# Designing an antibody against a DksA/TraR zinc finger protein

Our target is a zinc finger DksA/TraR C4-type domain-containing protein from Burkholderiales.

Target sequence: MRSLLRHRLDDLERRLLDMSQTIDVLLRESAGDSASGWTARDSVPRSRTVETALSEVRTALARFEDGSYGLCGTCGAPIEPERLASRPQVLRCRFCEQQG

Starting antibody Fv, numbered sequentially along each chain: VH: QVQLQQSGAELVRPGTSVKVSCKASGYTFTKYPMQWIKQRPGQGLEWIGVILTGNGGTDYNANFKGKATLTADKSSSIVYMQLSSLTSDDSAVYFCARALQPHTLIFVYWGQGTTLTVSS VL: DVVMTQTPLSLPVSLGDQASISCSSSQSLLYLDTMNFLHWYLQKPGQSPKLLIYKASNRFSGVPDRFSGSGSGTYFTLKISRVEAEDLGVYFCSQTLTLHVTFGGGTKLEIK

Every structure and binding outcome here is a computer prediction, with nothing measured.

## The rim and the central loop

We begin with heavy-chain Asp59Gln and light-chain Met35Leu. The aspartate rests against target Phe95, while the methionine grazes target Arg2, Gly67 and Tyr69. This design is predicted to bind worse than the start, which remains the parent sequence. No reliable pose emerges, so contacts cannot tell us why.

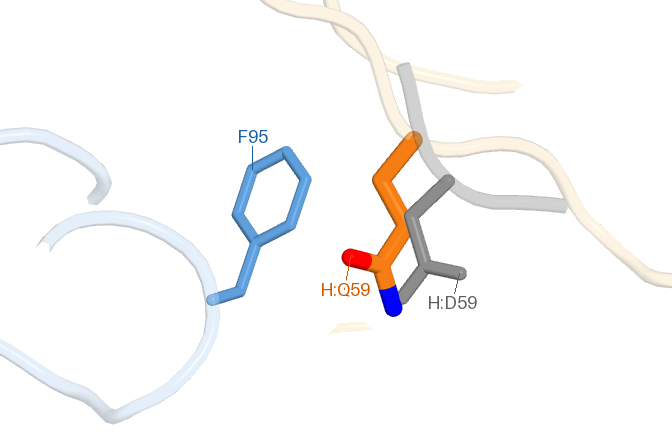
Heavy-chain Asp59Gln beside target Phe95, with the old side chain gray, the new one orange and the target blue. Throughout, dashed lines are the polar contacts of just the one model drawn; the discussion ignores those that don't recur across predictions.

Next, heavy-chain Leu105Glu comes with light-chain Tyr31Thr. The leucine covers target Gly76 and Ala77. The tyrosine lies against target Gly70 and Pro78 and hydrogen-bonds to the backbone of Gly70 and Ile79. The pair is expected to hurt. Threonine probably cannot reach those backbone partners, and glutamate may sit poorly on an uncharged patch.

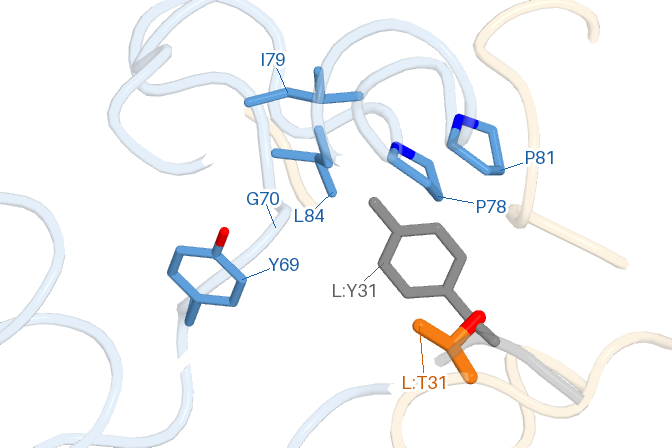
Light-chain Tyr31Thr, overlaid on the parent pose, near target Gly70, Pro78 and Ile79.

What about light-chain Tyr31Asn with heavy-chain Leu52Ile? That leucine nestles among target Thr74, Phe95, Cys96 and Gln99. The result is computed to be unfavorable. Asparagine can form hydrogen bonds but may lack tyrosine's reach, though isoleucine's different branching could also matter.

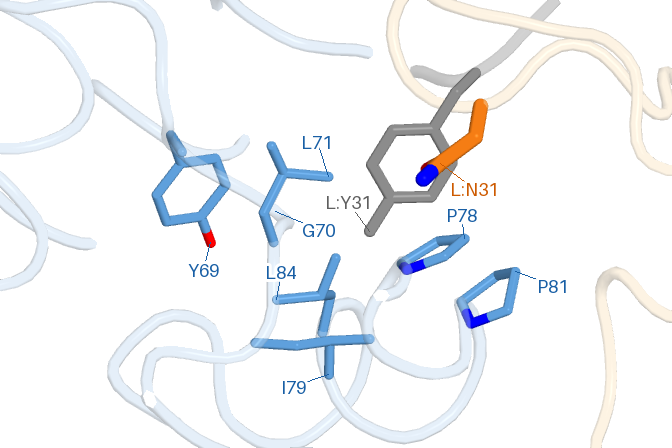
Light-chain Tyr31Asn near target Gly70, Pro78 and Ile79.

Now take heavy-chain Asn55Arg and light-chain Phe37Tyr. The asparagine brushes target Gln99, and the phenylalanine leans on target Leu71 and Pro78. Binding is predicted to be worse. Perhaps the added hydroxyl suits that nonpolar patch poorly, but we cannot separate it from the arginine.

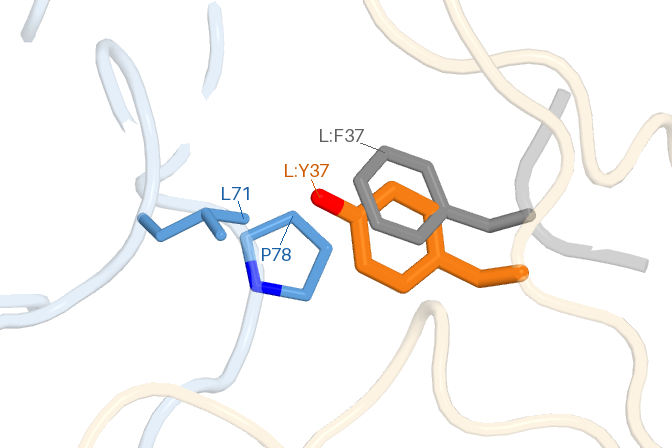
Light-chain Phe37Tyr beside target Leu71 and Pro78.

Heavy-chain Asp59Glu/Thr104Ser lengthens the acid on target Phe95 and trims a threonine that skims target Cys75 and Gly76. Predicted binding is about the same, so we keep the parent sequence. Glutamate still meets Phe95, and serine stays peripheral. Elsewhere, new hydrogen bonds to target Ser68 and Gly67 may offset the lost backbone bond between heavy-chain Pro102 and target Gly76.

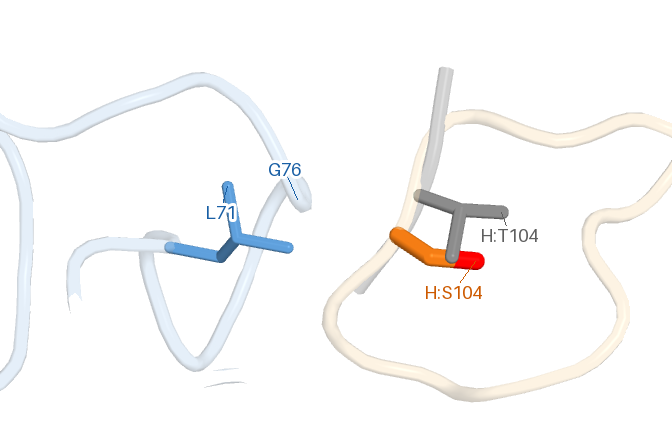
Heavy-chain Thr104Ser near target Leu71 and Gly76.

With heavy-chain Leu52Trp/Leu105Phe, aromatic rings replace the leucines by target Phe95 and Ala77, respectively. This is expected to hurt. Tryptophan may crowd its site, although we have no dependable structure to check.

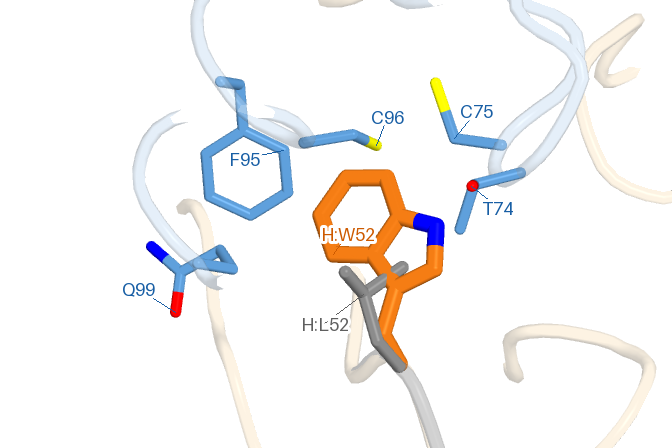
Heavy-chain Leu52Trp, overlaid on the parent pose, among target Thr74, Phe95, Cys96 and Gln99.

## The target's amino terminus and the antibody's H3 loop

Consider heavy-chain Thr104Asp with light-chain Thr34Asp/Phe37Met. Thr104 skims target Cys75 and Gly76, Thr34 touches target Arg2, and Phe37 covers target Leu71 and Pro78. This design is predicted to bind better, and all three swaps enter the parent sequence.

Light-chain Asp34 now forms a salt bridge with Arg2, while the other two new residues make only glancing contact. Heavy-chain Leu52 also reaches target Cys75, and light-chain Lys55 hydrogen-bonds to the backbone of target Gly67. The charge pairing is a plausible contributor, but no swap is tested alone.

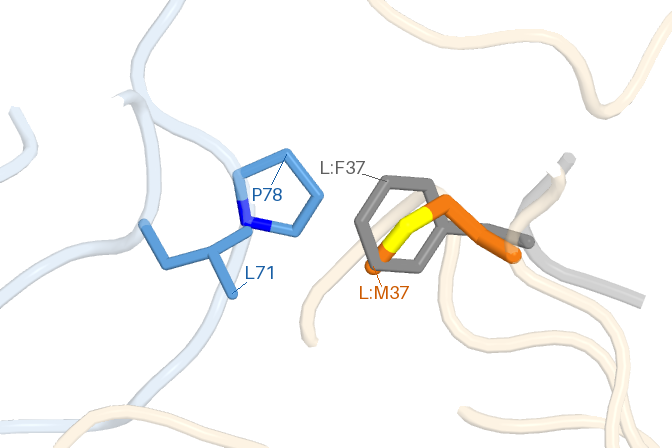
Light-chain Phe37Met beside target Leu71 and Pro78.

From there, heavy-chain His103Pro/Leu105Met replaces a histidine resting on target Ser68 and the leucine over target Gly76 and Ala77. The combination is computed to be strongly unfavorable. Proline restricts the backbone and removes its amide hydrogen, so it may distort the H3 loop.

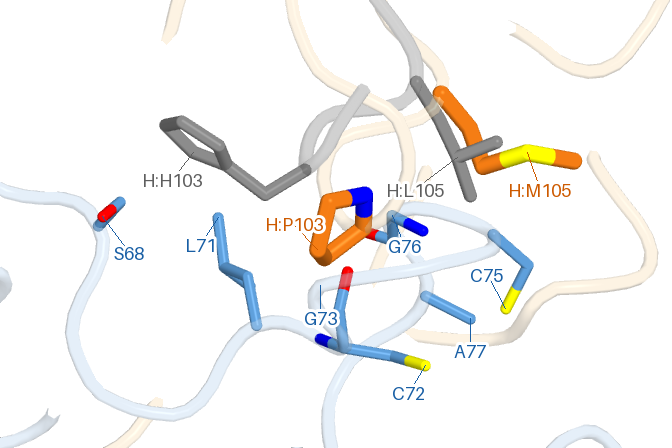
Heavy-chain His103Pro/Leu105Met, overlaid on the parent pose, near target Ser68, Gly76 and Ala77.

Heavy-chain His103Asp changes that same histidine, while light-chain Asp34Thr returns the partner of target Arg2 to threonine. We get a design predicted to bind far worse. Threonine cannot keep the salt bridge, and an acid at heavy-chain 103 might be repelled by target Asp66.

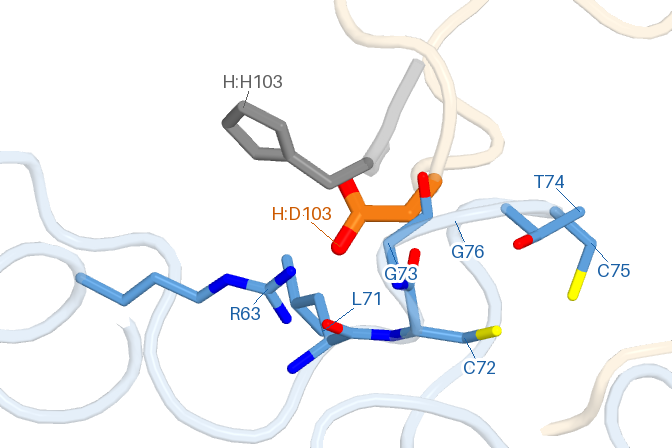
Heavy-chain His103Asp, overlaid on the parent pose, near target Arg63, Leu71 and Gly73.

## The patches around target Phe95 and Tyr69

Now look at heavy-chain Leu52Val with light-chain Leu32Phe. The first leucine contacts target Thr74, Cys75, Phe95 and Gln99, and the second meets target Met1, Tyr69 and Leu84. These swaps are expected to hurt badly. Both remain hydrophobic, which suggests that shape matters: valine may fall short, or phenylalanine may not fit.

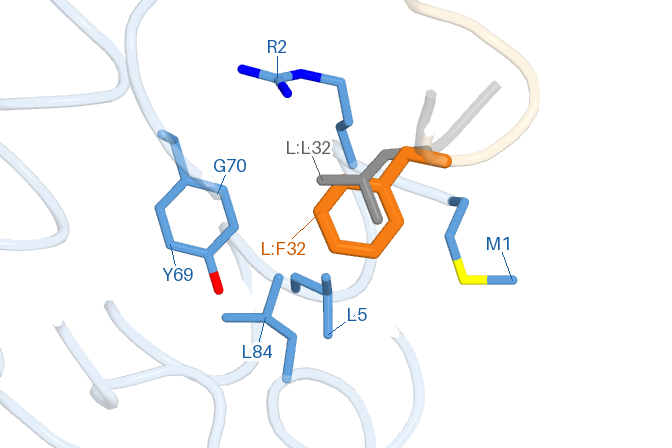
Light-chain Leu32Phe among target Met1, Tyr69 and Leu84.

Heavy-chain Leu52Tyr/Leu105Phe revisits the leucines by target Phe95 and Ala77, joined by light-chain Thr98Ala, where threonine grazes target Ala77 and Pro78. Predicted binding is much worse. Every replacement of heavy-chain Leu52 has accompanied a loss, suggesting a close fit for leucine, although other swaps always come along.

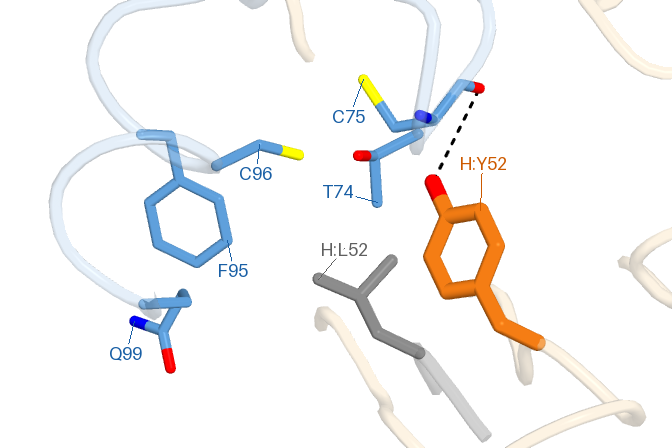
Heavy-chain Leu52Tyr among target Thr74, Cys75, Phe95 and Gln99.

## Around target Ser68 and Gln99

Our next design is heavy-chain Asn55Val/His103Arg. The asparagine only brushes target Gln99, and the histidine sits on target Ser68. The pair is computed to be favorable, and both swaps join the parent sequence.

Valine remains marginal. Arginine forms a salt bridge with target Asp66, hydrogen-bonds to Ser68 and lies against target Arg63 and Gly73. Its reach and polar tip probably outweigh the nearby positive charge of Arg63, though valine may contribute too. Meanwhile, light-chain Leu32 and Asp33 gain packing against target Leu5 and Met1, respectively.

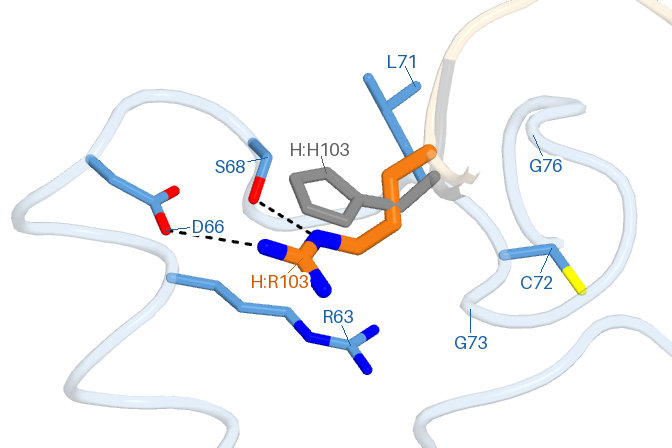
Heavy-chain His103Arg near target Arg63, Asp66, Ser68 and Gly73.

Suppose we follow with heavy-chain Arg103Leu and light-chain Lys55Glu. The arginine holds target Asp66 and Ser68, while the lysine now lightly touches target Gly67 and Leu71. This is expected to hurt considerably. Leucine cannot make arginine's polar bonds, and both swaps remove positive charge that may suit this region.

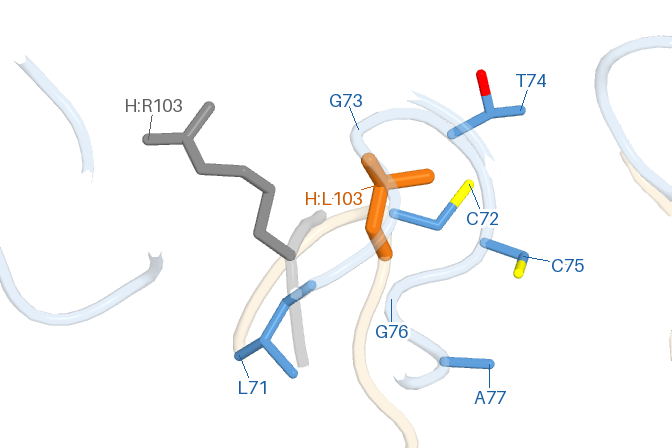
Heavy-chain Arg103Leu, overlaid on the parent pose, along target Leu71 through Ala77.

Then come heavy-chain Gly57Thr and light-chain Thr96Ser, at residues that just reach target Gln99 and Pro78, respectively. The design is predicted to bind far worse. Such faint contacts do not explain it. Possibly the H2 loop needs a backbone shape that glycine adopts more easily.

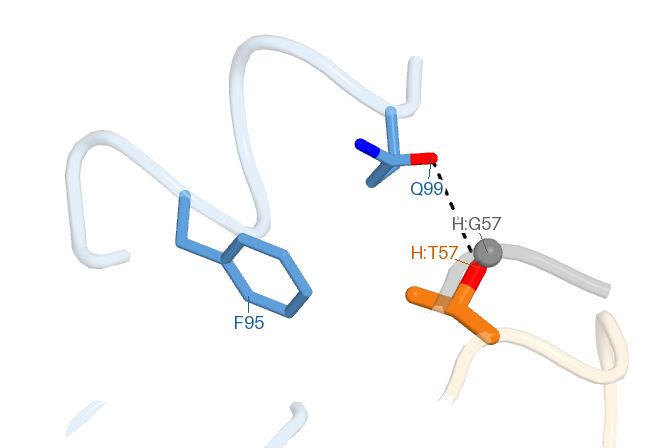
Heavy-chain Gly57Thr near target Phe95 and Gln99.

## Around target Cys75

Heavy-chain Pro33His and light-chain Asp33Val replace a proline against target Cys75 and an aspartate against target Met1. Together they are computed to be highly unfavorable. Histidine may crowd the cysteine loop, or valine may give up a useful polar group near the target's amino terminus.

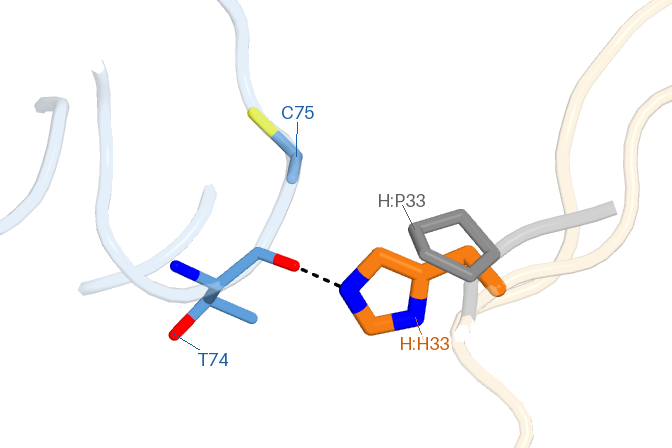
Heavy-chain Pro33His beside target Thr74 and Cys75.

In heavy-chain Ala99Gln/Leu105Tyr, we change an alanine with no consistent target contact and the leucine over target Gly76 and Ala77. The pair is expected to help, and we keep both swaps.

The glutamine hydrogen-bonds to the backbone of target Cys75, while tyrosine preserves the leucine's contacts. Light-chain Tyr31 gains target Pro81, and light-chain Leu32 loses target Leu5. The new bond may explain the gain, though it is not isolated. A ring can evidently fit at heavy-chain 105, so the earlier losses with phenylalanine there may owe more to the accompanying swaps.

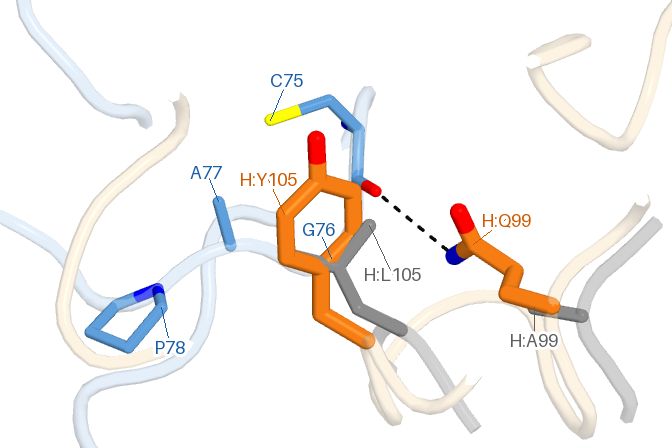
Heavy-chain Ala99Gln/Leu105Tyr beside target Cys75, Gly76, Ala77 and Pro78.

## The whole interface

That design is our best, with a confidently modelled interface, and is predicted to bind far better than the start. It carries heavy-chain Asn55Val/Ala99Gln/His103Arg/Thr104Asp/Leu105Tyr and light-chain Thr34Asp/Phe37Met.

Final sequence: VH: QVQLQQSGAELVRPGTSVKVSCKASGYTFTKYPMQWIKQRPGQGLEWIGVILTGVGGTDYNANFKGKATLTADKSSSIVYMQLSSLTSDDSAVYFCARQLQPRDYIFVYWGQGTTLTVSS VL: DVVMTQTPLSLPVSLGDQASISCSSSQSLLYLDDMNMLHWYLQKPGQSPKLLIYKASNRFSGVPDRFSGSGSGTYFTLKISRVEAEDLGVYFCSQTLTLHVTFGGGTKLEIK

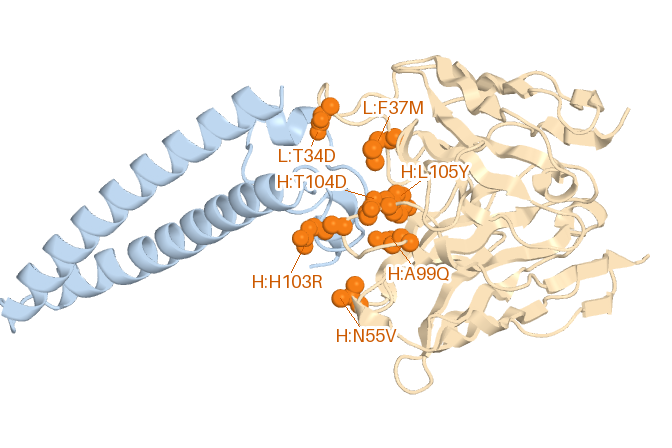
The final complex, with the target pale blue, the binder pale orange and side chains that differ from the start as orange spheres.

So what does this target want? The predictions favor hydrogen bonds to the backbone of its central loop, from light-chain Tyr31, heavy-chain Gln99 and the backbone of heavy-chain Pro102. They favor close packing around those bonds: heavy-chain Pro33 and Tyr105 on the loop, heavy-chain Leu52 and light-chain Leu99 on target Phe95, and light-chain Leu32 by target Tyr69. At the edges they favor complementary charges, with light-chain Asp34 facing target Arg2 and heavy-chain Arg103 facing target Asp66.

They argue against shortening light-chain Tyr31, reshaping heavy-chain Leu52, replacing heavy-chain Pro33 or Gly57, and putting proline, aspartate or leucine at heavy-chain 103. Because the swaps always travel in groups, each of these preferences remains an inference.